# Reading the interface between a nanobody and PhyH

The starting design is a 121-residue nanobody that rests mainly through its CDR2 and CDR3 loops on phytanoyl-CoA dioxygenase (PhyH) from Piscirickettsia. Every structure and binding verdict here comes from a computed model of the interface, and none is measured.

Target sequence: MKIVSEIVQLETAGWLIIKDLLSQDEVDLCRKLIDQCEVAYQPWQAYRQPGVFHHLPLVDYRFLRVLERLADSKILNDYFDHNNFILNSFGGAVNNKTMDKNSYLKEIHRDVNYYIKNYPLMMNVLIMLDPFSKVNGAIEILPGSHKVREKPSADEFNTNNIQVLSNAGDVLFFNSYVWHRAGISETLDKRRALTLTYTPSYFKPQADYSEIYINLPDDMKNEFYKAVLGKSSKIVKNLDEWYIDYEK

Starting nanobody: EVKLVESGGGLVQPGGSLRLSCAASGRISGIKVTGWYRQTPGKQRDLVAGIFPLNTTAYGDSVKGRFTISRDNTKNTVYLQMNSLKPEDTAVYYCAAGIRGFLFLEDYDYWGQGTQVTVSS

Here is the predicted structure of the unmutated complex.
């Protein structure tokens, strides 16, 4: 009953939130990990937006453990019509009043450059690590905009958007065609999130997470991580990889 | 606050048509989804149709192709056109509006009082 309503919500409005999908322990771990990223990303400080961290699993594989919780919801399976899909990107964002330099996130945008009507090209997933509220700049989305090729006017967006209010451990799924923007934070408190995208397994991902799979601990070397990290659909580089080596 | 007033219910023969109206008043600029639900005795309310501000629409499986939800923003009114009515469509029909944009029964913020639709020969 509820999963059917969730699918209809996602298809019609383009977005869906699942409450308390992550446990407090999982939230606390992710908070600890993302809080270390300003130091870990220091070598690239001049080339990135403050508070925005791309491809977190390349820094710490422990971020990948949230993928199991996302799979438990079944939303990705239904969205991709039970076909294989892979992680395309995995980032993090930390916002507060002083991080107003996040100007590209505050512009109305969508996260795909292509529009194929009625095709599940990409799914965005936002994992809330802190409460999202009006005062701390919760994401604003335009429901139904995934079905419209053209960028909405500022007036249309400002009139019809929804600000997604939520708690830590909640997960927002939205069709990547949805037009959205970050809200403006009025508080000095951190508002942290993880930002993931998924595509069908035949698409070239932003980062090659399949190389991380080889070095995962044994409890993460299974068919789920092999598939979702693109190891099962990795681009073949030579004939040994095609005929011989994947047996290893 | 938002007030929802349904109209257009009544008795109709199988194969007939009815048009339900849901007029909204008050602080309507915050509404992010409007839906029609129906309830038969002893059962939970079921989604009939929903509409979002950009006119994307959803329909329950049993009414697809027969019912059409639409909106007239100049009258702040959402309509449900019900064609090819069947005895199984007999129910109390409720209009609902939400400020959070969910199509889930428990997440609507405002409900109308309901209007009876009866389909019988």
């Amino acid at each position: 009953m509820k999963i059917v309503s969730e699918i209809v919500q996602l298809e019609t409005a383009g977005w869906l939130i699942i409450k308390d999908l992550l446990s407090q322990d999982e939230v606390d771990l992710c908070r600890k990990l993302i809080d270390q990223c300003e130091v870990a990303y220091q070598p690239w400080q001049a080339y990135r937006q403050p508070g925005v961290f791309h491809h977190l699993p390349l820094v710490d594989y422990r971020f990948l453990r949230v993928l199991e919780r996302l799979a438990d919801s079944k939303i990705l399976n239904d969205y991709f019509d039970h076909n294989n899909f892979i992680l395309n990107s995995f980032g993090g964002a930390v916002n507060n009043k002083t991080m107003d330099k996040n100007s590209y996130l505050k512009e109305i945008h969508r996260d795909v450059n292509y529009y194929i009507k009625n095709y599940p090209l990409m799914m965005n997933v936002l994992i809330m690590l802190d409460p999202f509220s009006k005062v701390n700049g919760a994401i604003e989305i335009l429901p139904g905009s995934h079905k419209v090729r053209e960028k909405p006017s500022a007036d249309e967006f400002n009139t019809n958007n929804i600000q997604v209010l939520s708690n830590a451990g909640d997960v927002l799924f939205f069709n990547s065609y949805v037009w959205h923007r970050a809200g403006i934070s009025e508080t000095l408190d951190k508002r942290r999130a993880l930002t993931l995208t998924y595509t069908p397994s035949y698409f070239k991902p932003q980062a090659d997470y399949s190389e991380i799979y080889i070095n995962l601990p044994d409890d993460m070397k299974n068919e789920f991580y092999k598939a979702v990290l693109g190891k099962s659909s990795k681009i073949v580089k030579n004939l040994d990889e095609w005929y011989i080596d994947y047996e290893k | 606050e938002v007030k929802l007033v349904e109209s257009g219910g009544g008795l109709v023969q199988p194969g007939g048509s009815l048009r339900l109206s849901c007029a909204a008043s008050g602080r309507i600029s915050g509404i992010k989804v409007t839906g029609w639900y129906r309830q038969t005795p002893g059962k939970q309310r079921d989604l009939v149709a929903g509409i979002f501000p950009l006119n994307t629409t959803a329909y329950g499986d049993s009414v697809k192709g027969r019912f059409t939800i639409s909106r007239d923003n100049t009258k702040n009114t959402v309509y449900l056109q019900m064609n090819s009515l069947k005895p199984e469509d007999t129910a109390v029909y409720y209009c609902a509006a939400g400020i959070r944009g969910f199509l889930f029964l428990e997440d609507y913020d405002y409900w109308g009082q309901g209007t009876q639709v009866t389909v019988s020969s």

Residues are numbered sequentially along each chain, not by an antibody scheme. CDR3 lies along the target's N-terminal helix and the strand after it, from Ser5 to Ile17. CDR2 spans target Thr12, the loop around Gly144 and the helix carrying Glu156, while CDR1 reaches the end of that helix.

Each design alters the parent sequence, meaning the best nanobody so far.

## CDR3 and the CDR1 contact

The first design has glutamate in place of Asp107, a CDR3 residue with no lasting target contact. How does its binding compare with that of the parent sequence?

Prediction: It binds better, and Glu107 is carried forward. Glutamate keeps the negative charge and reaches one carbon farther, but it too lacks a steady partner, so the contacts do not explain the gain.

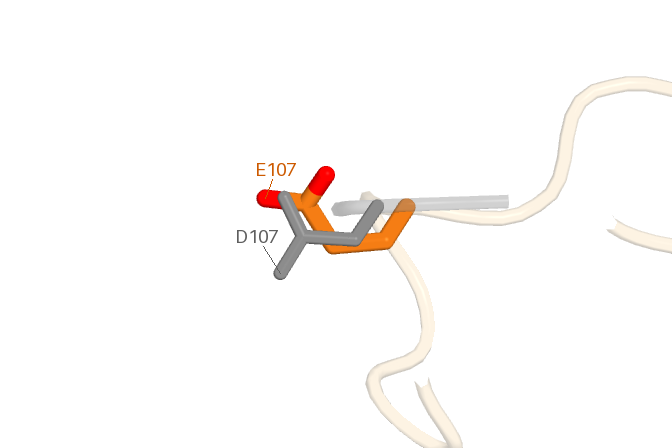
Glutamate (orange) in place of Asp107 (gray), with no target residue, blue in other close-ups, near enough to draw. Dashes in these pictures mark polar contacts in a single prediction; a bond that most other predictions lack is treated as absent in the text.

The binder's Gly101 makes a backbone hydrogen bond to target Gln9. If we put isoleucine in place of Gly101, do we lose affinity?

Prediction: Yes, affinity falls sharply, and glycine stays. The nanobody can no longer be placed reliably. A bulky side chain may crowd this spot or prevent a backbone shape that glycine allows.

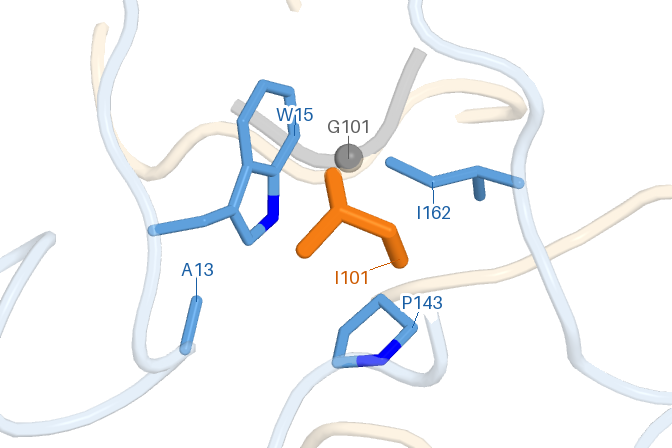
Isoleucine in place of Gly101, beside target Ala13, Trp15, Pro143 and Ile162.

Next come leucine in place of Lys32, serine in place of Pro53 and leucine in place of Thr57. The CDR1 lysine hydrogen-bonds to the backbone of target Thr159 and Asn161 and leans on Ile162. In CDR2, the proline meets target Asn160 and the threonine grazes Thr12. Does this design gain or lose affinity?

Prediction: It loses a great deal. No dependable binding arrangement emerges. Leucine's side chain cannot supply lysine's hydrogen bonds, a plausible cost, though any of the three substitutions could be responsible.

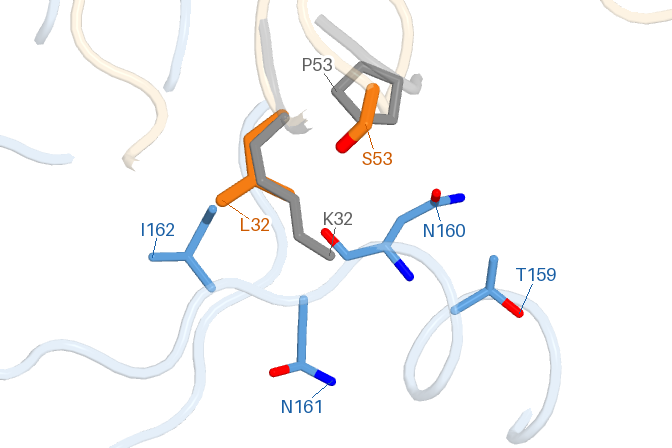
Leucine in place of Lys32 and serine in place of Pro53, overlaid on the earlier pose beside target Thr159, Asn160, Asn161 and Ile162.

Were the binder to carry threonine in place of Gly101, the backbone partner of target Gln9, how would it fare?

Prediction: Likely far worse than the parent sequence. Its position on the target is uncertain. Threonine is smaller and more polar than isoleucine, which suggests that greasiness alone is not the trouble.

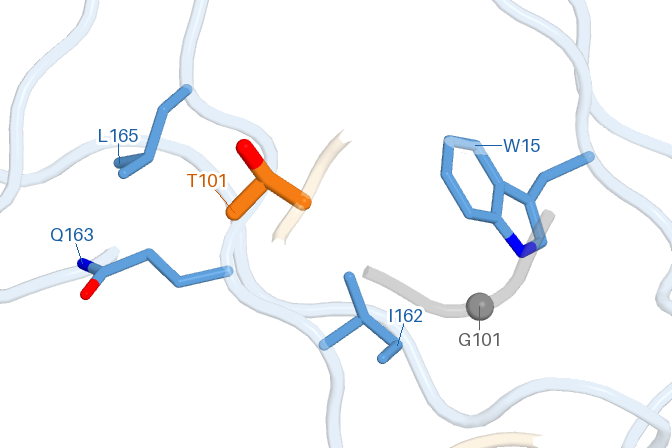
Threonine in place of Gly101, overlaid on the earlier pose near target Trp15, Ile162, Gln163 and Leu165.

## The Trp15 strand and the Gly144 loop

In CDR3, Phe102 lies against target Trp15 and Ile17. Could leucine in place of Phe102 give the binder a tighter hold?

Prediction: Yes, a much tighter one, and Leu102 joins the parent sequence. Leucine nestles against target Gln9 and Trp15. Elsewhere, binder Glu107 gains a salt bridge to target Lys19, while binder Thr56 loses touch with target Lys147. The smaller hydrophobic side chain may let CDR3 settle differently, bringing the opposite charges together.

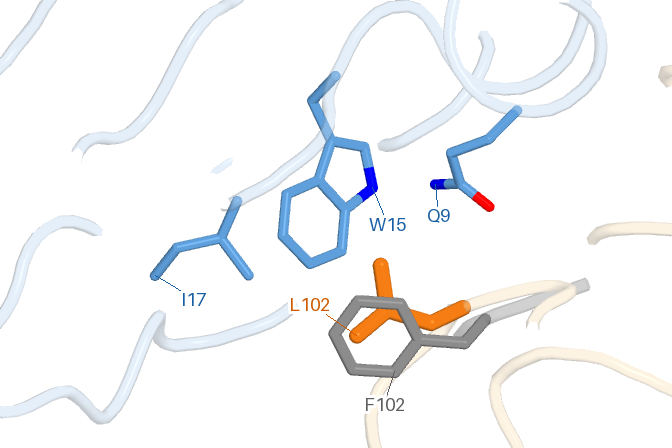
Leucine in place of Phe102, with target Gln9, Trp15 and Ile17.

Another design has glycine in place of Asn55, asparagine in place of Thr56 and isoleucine in place of Phe104. Asn55 has no regular partner. Thr56 touches target Thr12 and Gly144, hydrogen-bonding to the former's backbone, and Phe104 covers target Ser5, Glu6 and Gln9. Does this design bind less or more avidly?

Prediction: More avidly, and all three substitutions are kept. Asn56 touches the same two target residues but shifts the hydrogen bond to the Gly144 backbone. Gly55 makes no steady contact, and Ile104 only brushes target Ser5, Glu6 and Leu16. The amide may suit the loop's exposed backbone, but its contribution cannot be separated from the others.

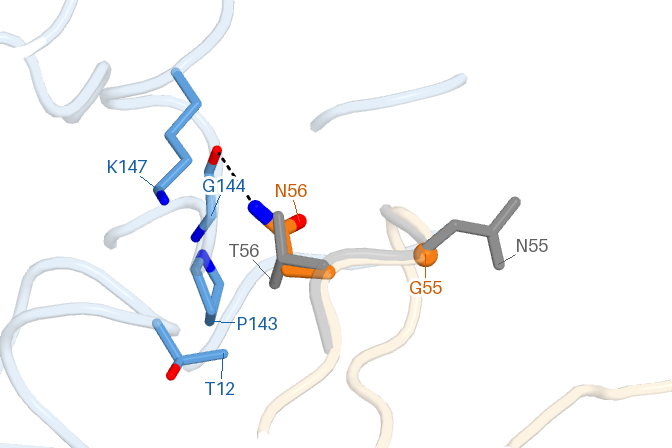
Asparagine in place of Thr56 and glycine in place of Asn55, near target Thr12, Pro143, Gly144 and Lys147.

## Around the N-terminal helix

The CDR2 residue Phe52 rests on target Thr12 and Ala13. With aspartate in place of Phe52, how does the binder compare with the parent sequence?

Prediction: It binds far worse. The model finds no convincing fit. A short, charged side chain probably gives up the ring's nonpolar contact and is costly to pull out of water.

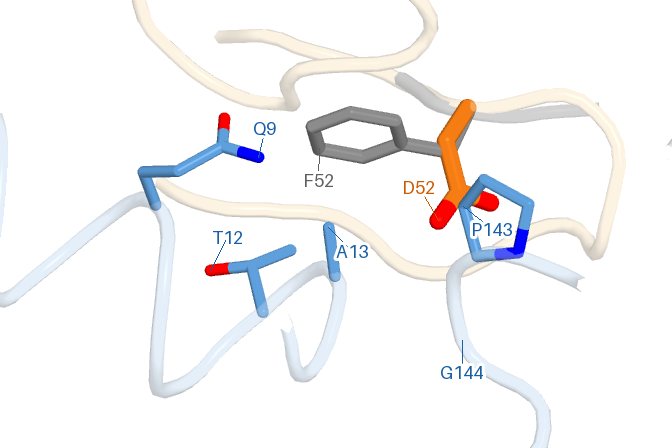
Aspartate in place of Phe52, overlaid on the earlier pose near target Gln9, Thr12, Ala13 and Pro143.

Binder Lys32 bonds to the target backbone at Thr159 and Asn161, as binder Asn56 does at Gly144. Binder Leu102 now touches target Gln9, Trp15 and Ile17. If we put tyrosine in place of Lys32, valine in place of Asn56 and glutamine in place of Leu102, do we lose affinity?

Prediction: Yes, it drops steeply. The complex is too uncertain to read contacts from. Lost hydrogen bonds and a polar amide on a hydrophobic patch could both contribute.

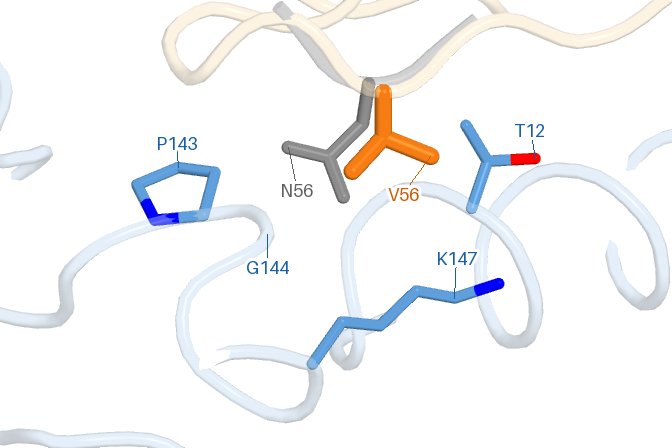
Valine in place of Asn56, overlaid on the earlier pose beside target Thr12, Pro143, Gly144 and Lys147.

Consider asparagine in place of Pro53, lysine in place of Arg100 and lysine in place of Leu103. The proline sits against target Asn160, the arginine skims Trp15 and Ile162, and the leucine's backbone bonds to Gln9. Is affinity gained or lost?

Prediction: Much of it is lost. The nanobody has no well-defined placement. Removing proline may loosen CDR2, and a charge at position 103 may sit poorly by the helix, but neither change is tested alone.

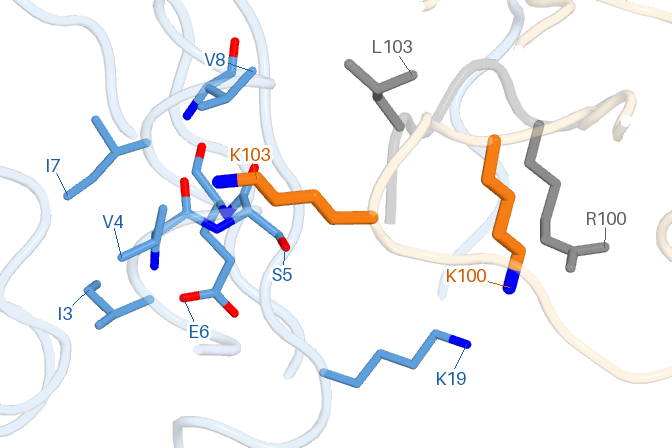
Lysines in place of Leu103 and Arg100, overlaid on the earlier pose near target Ile3 through Val8 and Lys19.

## The Leu142 patch and Lys19

Binder Leu54 fits among target Leu142, Gly144, Ser145 and Glu156. How would a design with serine in place of Leu54 fare?

Prediction: Likely far worse than the parent sequence. No trustworthy complex results. Serine is probably too small and polar to fill the space beside the target's leucine.

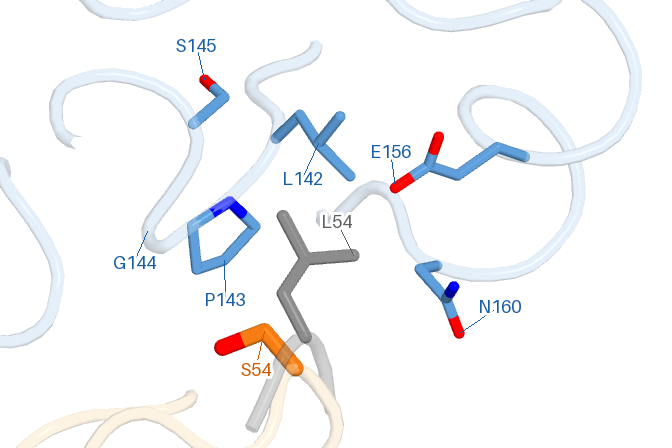
Serine in place of Leu54, among target Leu142, Gly144, Ser145 and Glu156.

Binder Glu107 forms a salt bridge with target Lys19. Could phenylalanine in place of Glu107 tighten the hold?

Prediction: No, the hold is much looser. The ring lies against Lys19 but cannot pair with its charge, suggesting that contact alone is a poor substitute for the salt bridge.

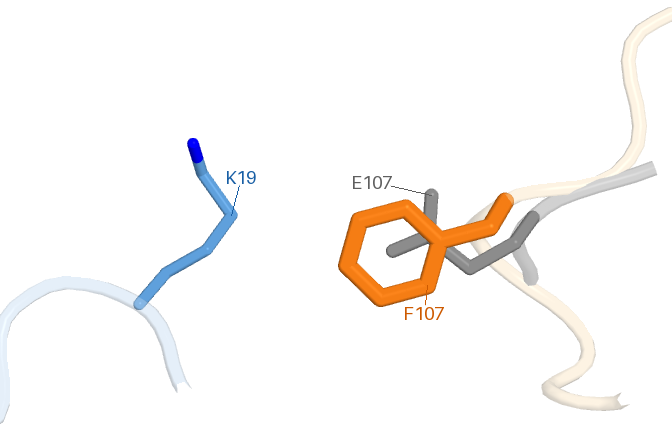
Phenylalanine in place of Glu107, next to target Lys19.

Now take tyrosine in place of Phe52, isoleucine in place of Leu54 and serine in place of Thr57. The phenylalanine covers target Thr12 and Ala13, the leucine occupies the Leu142 patch, and the threonine just reaches Thr12. Is binding less or more avid?

Prediction: Far less avid. Although each substitution is conservative, the model cannot seat the nanobody with any certainty. CDR2 may need a precise shape, though no single change can be blamed.

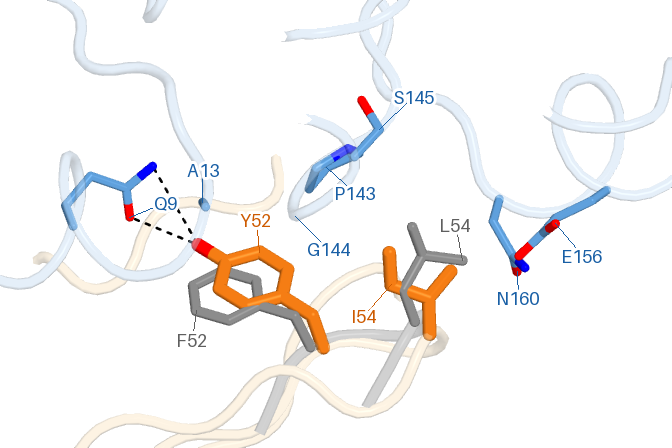
Isoleucine in place of Leu54 and tyrosine in place of Phe52, near target Ala13, Gly144, Ser145 and Glu156.

## CDR3 beside Trp15 and Ile162

Binder Gly101 still bonds through its backbone to target Gln9. With serine in place of Gly101, how does binding compare with that of the parent sequence?

Prediction: It is far worse. Serine keeps that bond, adds a backbone hydrogen bond to target Trp15 and presses against Trp15 and Pro143. Binder Arg100 gains a hydrogen bond to the backbone of target Leu165 but also nears the like charge of Lys19. That repulsion may hurt here. Since isoleucine and threonine also do badly, the broader inference is that even a small side chain disturbs how this loop sits.

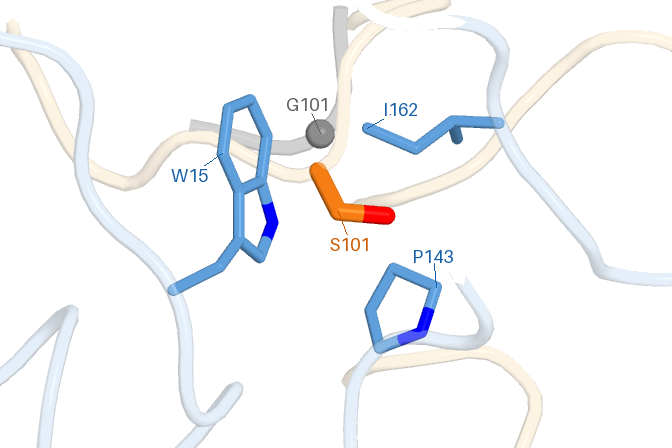
Serine in place of Gly101, with target Trp15, Pro143 and Ile162.

In the parent sequence, Arg100 makes only glancing contact with target Trp15 and Ile162. If we put leucine in place of Arg100, do we lose affinity?

Prediction: Yes, affinity falls, so arginine stays. Leucine grazes the same residues, leaving the loss unexplained by contacts.

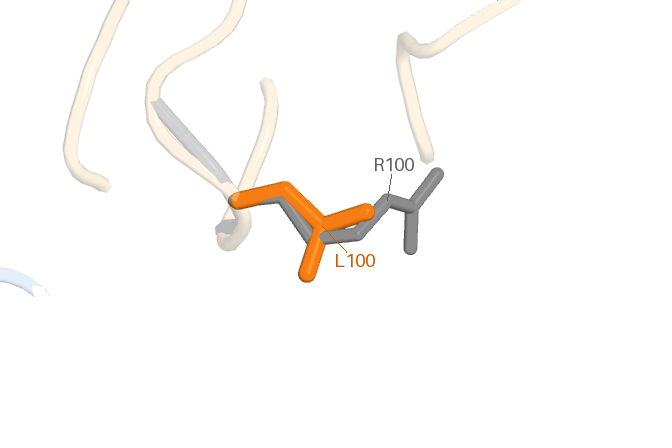
Leucine in place of Arg100, with no target residue close enough to draw.

## The interface as a whole

The best design carries Gly55, Asn56, Leu102, Ile104 and Glu107. It is predicted to bind far better than the starting nanobody, and its interface is modeled with confidence.

Final sequence: EVKLVESGGGLVQPGGSLRLSCAASGRISGIKVTGWYRQTPGKQRDLVAGIFPLGNTAYGDSVKGRFTISRDNTKNTVYLQMNSLKPEDTAVYYCAAGIRGLLILEEYDYWGQGTQVTVSS

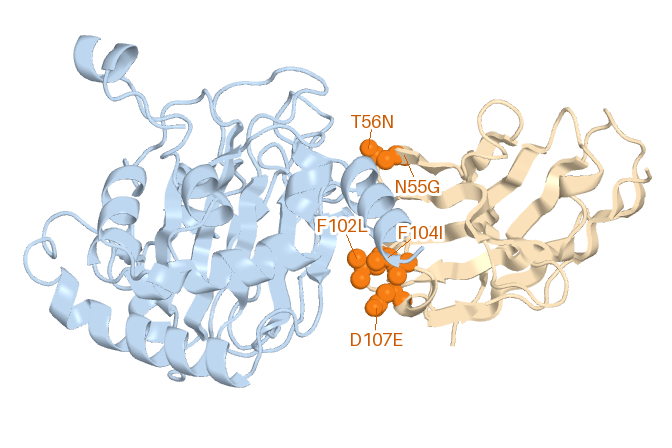
The final complex, with the target pale blue, the binder pale orange and side chains that differ from the start as orange spheres.

In CDR1 and CDR2, the predictions favor closely fitting nonpolar side chains flanked by hydrogen bonds. Binder Phe52 covers target Thr12 and Ala13, binder Leu54 fills the Leu142 patch, and a small polar or charged replacement is costly where tried. Binder Lys32 and Asn56 bond to the target backbone and binder Pro53 meets target Asn160, though these three are only ever changed in combination with other residues.

In CDR3, the predictions favor glycine at 101, leucine over phenylalanine at 102 beside target Trp15, and glutamate at 107 to pair with target Lys19. The backbones of binder Gly101 and Leu103 hold target Gln9, and arginine does better than leucine at 100. The changes to avoid in this loop are trading the acid at 107 for a nonpolar ring and adding a side chain at 101, even one that makes extra contacts.